Mutating an antibody against the fimbrial assembly protein PilN

The surface of PilN that this antibody covered ran along a mostly polar helix, through an acidic turn and onto the edge of a strand, with neighbouring loops at its margins. The protein comes from Candidatus Electrothrix marina, and the sequence may represent just one domain. All structures and binding outcomes here were computed by a model, and none was measured experimentally.

Target sequence: MPTSLDLHVTRLIVDQDSVELTGTTDAFKNVNTIKSLLAESDRYADVNIVSATNGKEGEGIRFEIKLQLAGAEGENP

Starting antibody variable domains: VH: QVQLQQSGAELVKPGASVKLSCKASGYTSLYMRFYWVKQRPGQGLEWIGEILLANGKTNFNEKFKSKATLTVDKSSSTAYMQLSSLTSEDSAVYYCTRKYSLRYWGQGTLVTVSA VL: DIQMTQSPASLSVSVGETVTITCRASENIDGLLAWYQQKQGKSPQLLVYATDLLADGVPSRFSGSGSGTQYSLKINSLQSEDFGSYYCQHTYNYPRTFGGGTKLEIK

Predicted starting complex, target first:
Amino acid sequence: MPTSLDLHVTRLIVDQDSVELTGTTDAFKNVNTIKSLLAESDRYADVNIVSATNGKEGEGIRFEIKLQLAGAEGENP
Amino acid sequence: QVQLQQSGAELVKPGASVKLSCKASGYTSLYMRFYWVKQRPGQGLEWIGEILLANGKTNFNEKFKSKATLTVDKSSSTAYMQLSSLTSEDSAVYYCTRKYSLRYWGQGTLVTVSA
Amino acid sequence: DIQMTQSPASLSVSVGETVTITCRASENIDGLLAWYQQKQGKSPQLLVYATDLLADGVPSRFSGSGSGTQYSLKINSLQSEDFGSYYCQHTYNYPRTFGGGTKLEIK
């Protein structure tokens, strides 16, 4: 768990097959760090950065990440 | 404590095929991916591809797409890689790994292709 | 495909010295870069991921840095157990290519 990661979730949209995560952070690099940590968790079939852009004054970097689910519910390994 | 146990060394003739296995134990989940890496003797590492346990979906290095076939068995948490039409260029150690950052590595399987 | 150019290819140094190994990507990889150590006869081991995050159990004398296309692994106060080969790998897109490696040898 990175101790210096600035992350503020502003929107979470949950669908049957995916989760869309929108938030802000204080540096572009942090978006890729967040992607790496989510991908490392083994909770998602795919983790993709949809966008990362400068936000409004004082908001930092706005980002959107899409998390795909594997689909096979209840299946045991 | 995640462990990856790979199948034993293979000595095969050119033109043959071989199927390597990699069994995961310890912490497992349907959302785990297996990654495969090639290392020729005295050479560096090459990323072959990956496969998701839950649905068998793959991503490949195009270089290996016609050479390697990846499959999984959900019930045993085991990944397989079949190498076809073997040549001397396929002689290498093949590793399976787990986690996006390739955190856990199997012990490797030596494949030797000899006339 | 993103090409990863690693330098130097080999390096001969003494215990206690500081070493920097570099990795250049042919295009921007946005910090999605890992480093691996491989000791002779062994499987590779993860050292650093996401440019500068140390894997569990990796000594603090290792550090990663970089951005865009330029990345480095630094080893402060080299120990005898640090000799071996080092590889970078990008995880930005497919294929997730490795650098050519750096062999670190005892002078």

Residues are numbered sequentially along each chain, without an antibody numbering scheme. The starting design served as the first lead.

1. Isoleucine went in place of heavy-chain Lys99, which formed a salt bridge with target Asp42 and hydrogen-bonded to the Glu40 backbone. Phenylalanine replaced light-chain Tyr49, which grazed target Leu37. The design scored far below the current lead, and the model could not place it reliably. Losing a positive charge beside the acidic turn was the likelier cause, though neither mutation was tested alone.

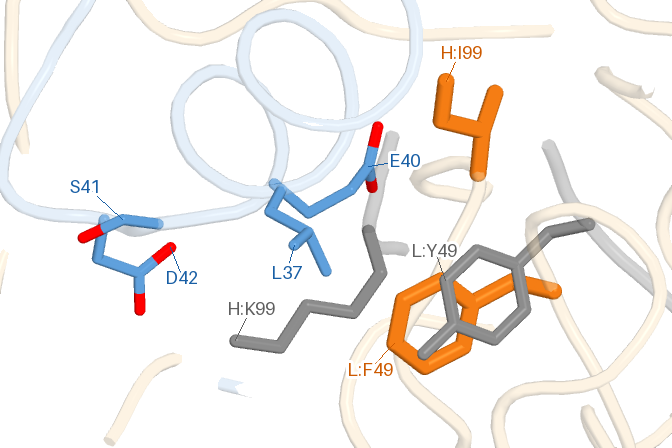
Heavy-chain Lys99 to isoleucine and light-chain Tyr49 to phenylalanine near target Leu37, Glu40 and Asp42, with old side chains gray, new ones orange and target residues blue. The close-ups each come from a single predicted structure, whose polar contacts are dashed; the text goes by what most predictions agree on, which may be fewer bonds.

2. Asparagine was put in place of heavy-chain Tyr31, which lay against target Asp42, Arg43, Tyr44 and Ala70. Predicted affinity rose, and this became the current lead. Asn31 hydrogen-bonded to the backbone of target Asp42, Arg43 and Ala70, while heavy-chain Arg33 gained a salt bridge with target Asp46. A short amide probably suited this exposed backbone better than a bulky ring.

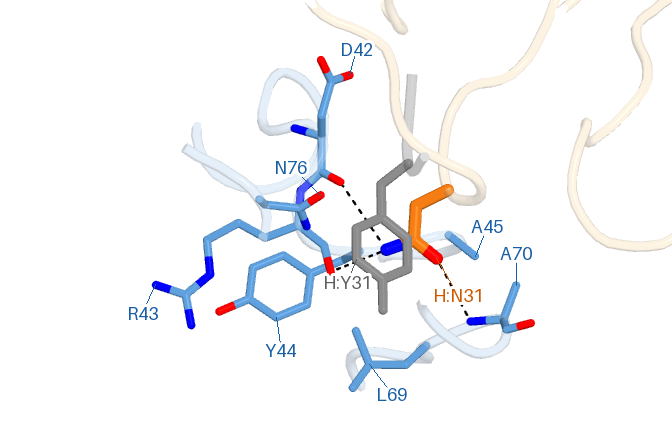
Heavy-chain Tyr31 to asparagine, with target Asp42 through Ala45 and Ala70.

3. This design had glutamate in place of light-chain Asp30, whose backbone hydrogen-bonded to target Asn32. It scored level with the current lead and was not kept. Glu30 also bonded to Asn32, so the longer acid apparently traded one polar contact for another.

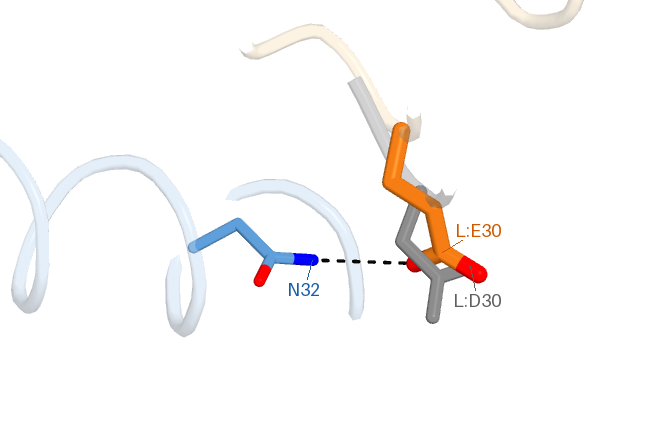
Light-chain Asp30 to glutamate, beside target Asn32.

4. Tyrosine returned in place of heavy-chain Asn31, the residue bonded to the target backbone. Arginine replaced heavy-chain Tyr100, which rested on target Ala39, and lysine replaced light-chain Tyr92, which had no stable contact. The calculation strongly disfavored the combination and gave no dependable structure. Since Tyr31 had been workable at the start, the new positive charges or lost rings probably contributed.

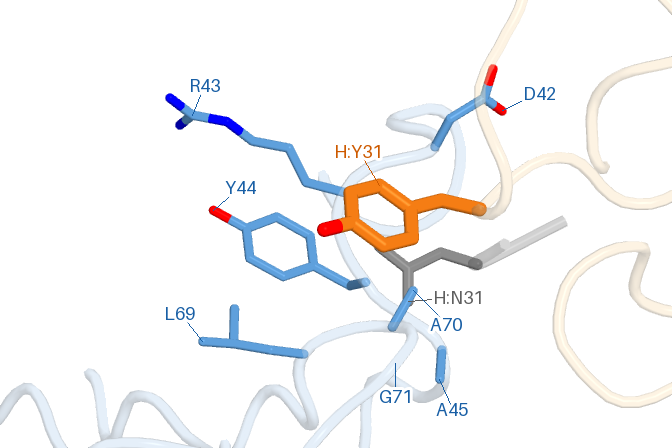
Heavy-chain Asn31 to tyrosine, with target Asp42 through Ala45 and Ala70.

5. Isoleucine took the place of heavy-chain Tyr100, over target Ala39, and arginine that of heavy-chain Ser101, which hydrogen-bonded to target Glu40 through both backbone and side chain. Predicted affinity fell steeply, leaving the binding geometry uncertain. Arginine might seem a natural partner for glutamate, but the pair of mutations may have spoiled the loop's fit against the helix.

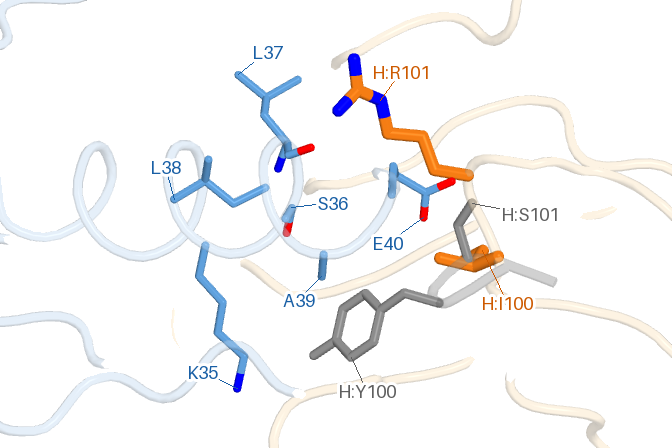
Heavy-chain Tyr100 to isoleucine and Ser101 to arginine, overlaid on the earlier design's pose near target Ser36, Ala39 and Glu40.

6. The heavy chain received phenylalanine in place of Tyr27, which touched target Asp42; methionine in place of Leu30, which brushed target Ala70 and Gly71; and leucine in place of Arg103, the salt-bridge partner of target Glu40. The result scored far below the current lead, with no trustworthy placement. Removing the salt bridge was the most obvious suspect among the three.

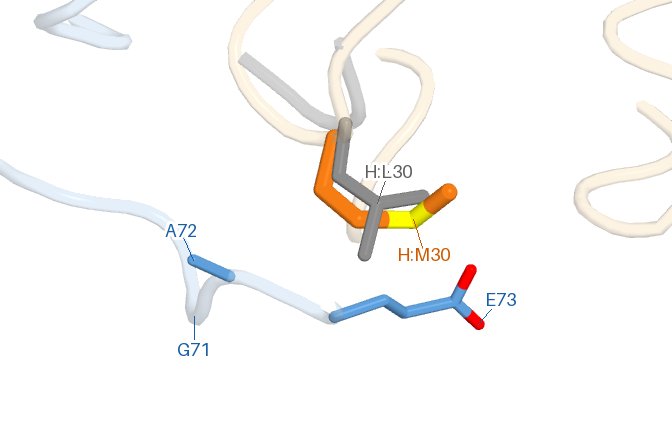
Heavy-chain Leu30 to methionine, overlaid on the earlier design's pose near target Gly71, Ala72 and Glu73.

7. Glutamine went in place of heavy-chain Asn31, arginine in place of heavy-chain Tyr100, and glycine in place of heavy-chain Ser101. The old residues had engaged the target's backbone around Arg43, its Ala39 and its Glu40, respectively. This design was heavily disfavored, and the model settled on no clear complex. Glutamine may have overreached and glycine loosened the loop, but their effects could not be separated from the arginine's.

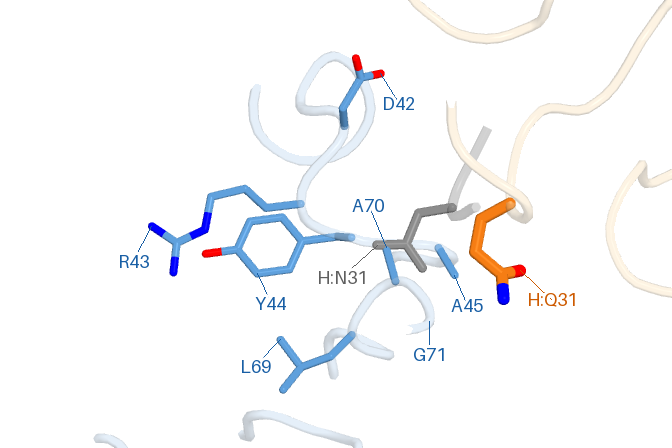
Heavy-chain Asn31 to glutamine, with target Asp42 through Ala45 and Ala70.

8. Phenylalanine was placed at heavy-chain Leu52, which lay on target Ala45, and lysine at heavy-chain Arg103, which paired with target Glu40. Valine replaced light-chain Leu32, which touched target Asn32. Predicted affinity dropped sharply, and no reliable arrangement emerged. Each mutation preserved charge or hydrophobic character, suggesting that shape and reach mattered at one or more of these sites.

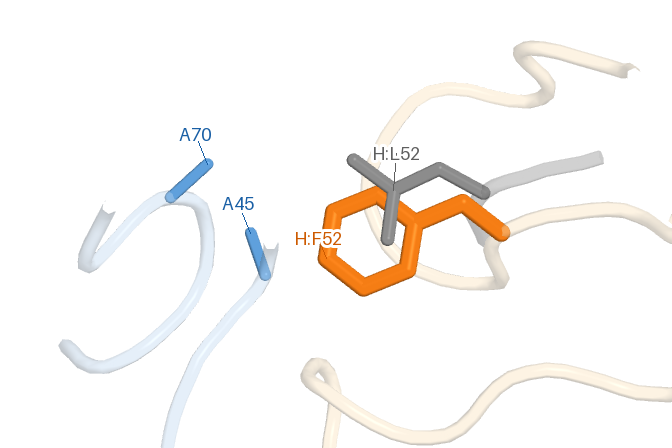
Heavy-chain Leu52 to phenylalanine, near target Ala45 and Ala70.

9. Histidine went in place of heavy-chain Ser101, the hydrogen-bond partner of target Glu40, and tyrosine in place of light-chain Gly31, which had no lasting contact. The calculation favored this design, making it the current lead. His101 kept a hydrogen bond to Glu40 and leaned on target Ser36, while the new tyrosine lay against target Lys29. Either added surface could have helped.

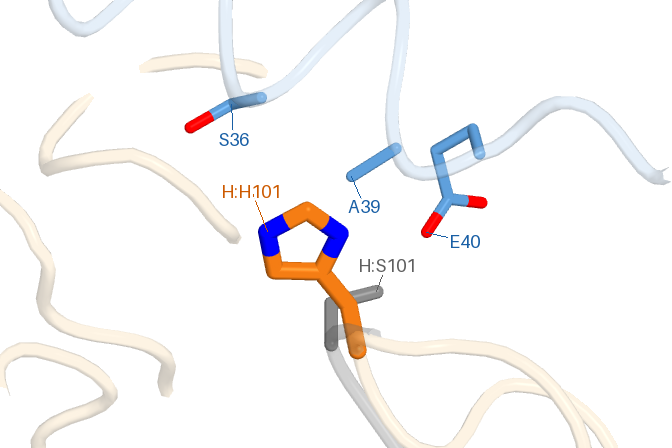
Heavy-chain Ser101 to histidine, with target Ser36, Ala39 and Glu40.

10. Serine returned in place of heavy-chain His101, which contacted target Ser36 and Glu40. Tyrosines replaced light-chain Leu32, against target Asn32, and light-chain Thr91, which made no consistent contact. The design scored above the current lead and succeeded it. Ser101 restored the earlier bonds to Glu40. Tyr32 hydrogen-bonded to target Asn32 and covered Lys35, and Tyr91 bonded to target Ser36. Rings with hydroxyls plausibly suited the polar helix, although the credit belonged to the combination.

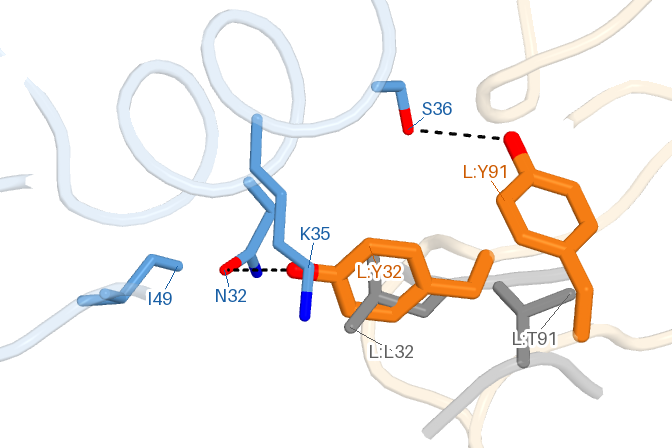
Light-chain Leu32 and Thr91 to tyrosine, with target Asn32, Lys35 and Ser36.

11. Leucine was put in place of heavy-chain Tyr27, by then without a steady contact, and aspartate in place of heavy-chain Ser101, bonded to target Glu40. Tryptophan replaced light-chain Tyr31, against target Lys29. Predicted affinity fell a long way. Trp31 still covered Lys29 and Leu27 skimmed target Asp42, but Asp101 brought a negative charge close to Glu40, and heavy-chain Lys99 lost its salt bridge with Asp42. Repulsion was the likeliest explanation.

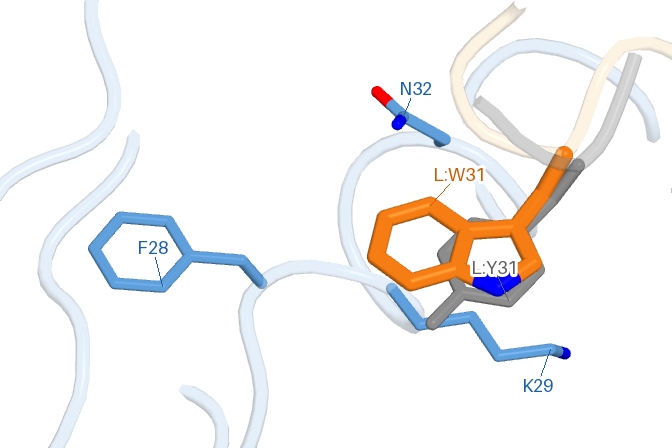
Light-chain Tyr31 to tryptophan, with target Phe28, Lys29 and Asn32.

12. Tyrosine went in place of light-chain Asp52, which formed a salt bridge with target Lys29. The calculation showed no real preference, so the current lead stayed. Tyr52 instead touched and hydrogen-bonded to target Thr33, which may have compensated for the lost charge pair.

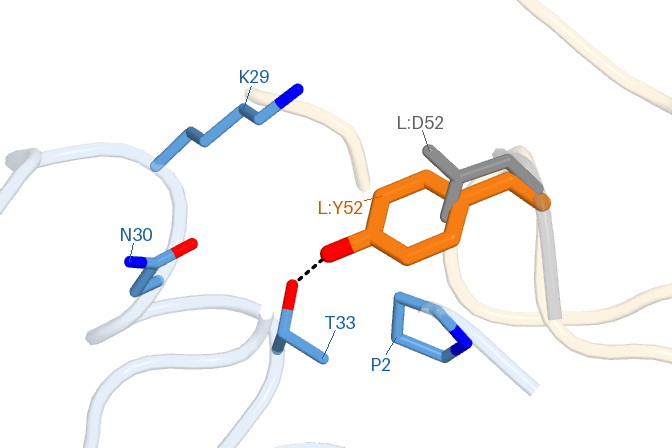
Light-chain Asp52 to tyrosine, near target Lys29 and Thr33.

13. The only mutation was isoleucine in place of heavy-chain Arg33, which hydrogen-bonded to the backbone of target Ala45 and paired with Asp46. The design scored far below the current lead. Ile33 scarcely reached Ala45, the antibody shifted, and heavy-chain Lys99 lost its bonds to target Glu40 and Asp42. The arginine therefore seemed to hold the wider interface in position.

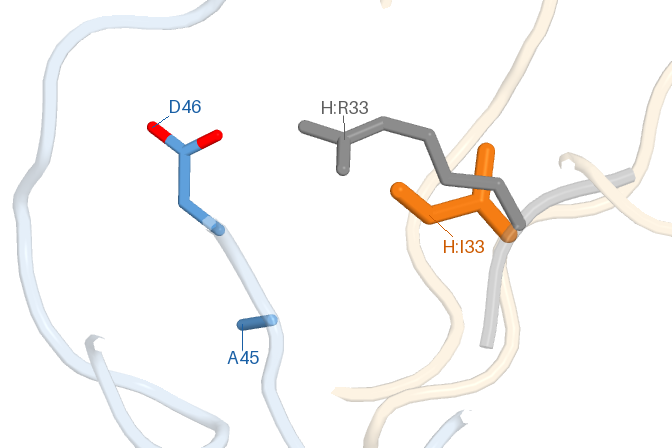
Heavy-chain Arg33 to isoleucine, with target Ala45 and Asp46.

14. Glutamine was tried in place of light-chain Tyr91, which hydrogen-bonded to target Ser36. Predicted affinity held about steady, and Tyr91 was retained. Gln91 made no stable contact, so the bond to Ser36 appeared dispensable. This pointed to light-chain Tyr32 or the restored heavy-chain Ser101 as the larger contributor in design 10.

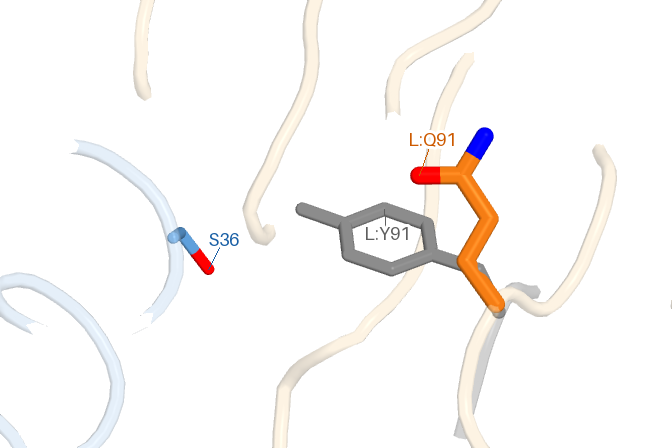
Light-chain Tyr91 to glutamine, near target Ser36.

15. Phenylalanine went in place of heavy-chain Asn31, then bonded to the backbone of target Arg43 and Ala70, and glycine in place of light-chain Tyr31, against target Lys29. The calculation disfavored the pair, and the current lead stood. Phe31 lay against target Arg43 through Ala45 and Leu69 without hydrogen bonds, and Gly31 lost the Lys29 contact. The antibody moved, breaking the salt bridge from heavy-chain Arg33 to target Asp46. This fitted the earlier preference for asparagine over a ring, though both mutations may have cost something.

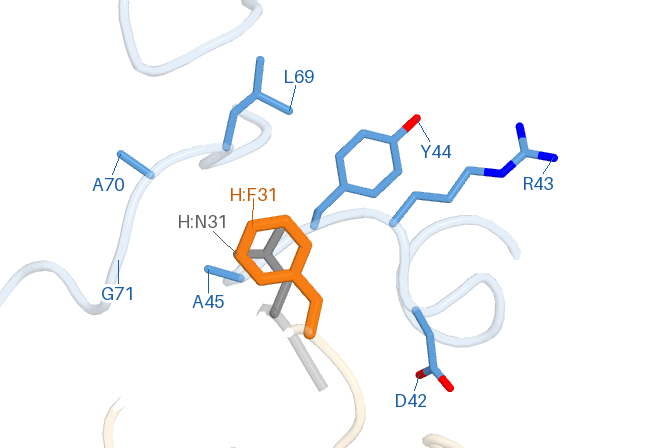
Heavy-chain Asn31 to phenylalanine, with target Arg43 through Ala45, Leu69 and Ala70.

Design 10 was the best overall, scoring far above the start with a confidently predicted interface. It carried heavy-chain Asn31 and light-chain Tyr31, Tyr32 and Tyr91.

Final sequences: VH: QVQLQQSGAELVKPGASVKLSCKASGYTSLNMRFYWVKQRPGQGLEWIGEILLANGKTNFNEKFKSKATLTVDKSSSTAYMQLSSLTSEDSAVYYCTRKYSLRYWGQGTLVTVSA VL: DIQMTQSPASLSVSVGETVTITCRASENIDYYLAWYQQKQGKSPQLLVYATDLLADGVPSRFSGSGSGTQYSLKINSLQSEDFGSYYCQHYYNYPRTFGGGTKLEIK

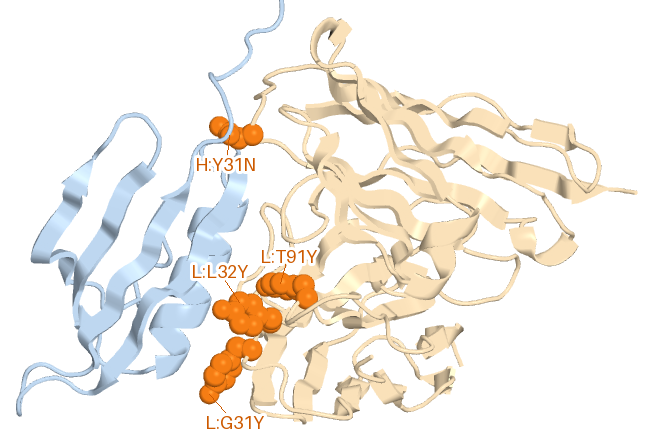
The final complex, with the target pale blue, the antibody pale orange and side chains that differ from the start as orange spheres.

The predictions favored positive charge facing the target's acids: heavy-chain Arg33 at Asp46, Arg98 and Lys99 at Asp42, and Arg103 at Glu40. Only Arg33 was tested alone. They also favored a short amide at heavy-chain 31 for the exposed target backbone, and serine or histidine at heavy-chain 101 to bond with Glu40. Along the helix, favored designs had light-chain tyrosines at 31 and 32 covering target Lys29, Asn32 and Lys35, and kept heavy-chain Tyr100 over Ala39, although its replacements always came with other mutations. Light-chain 30, 52 and 91 tolerated the substitutions tried. The calculations argued against replacing the heavy-chain positive charges with hydrophobic residues, placing an acid beside target Glu40, or putting a bulky ring at heavy-chain 31.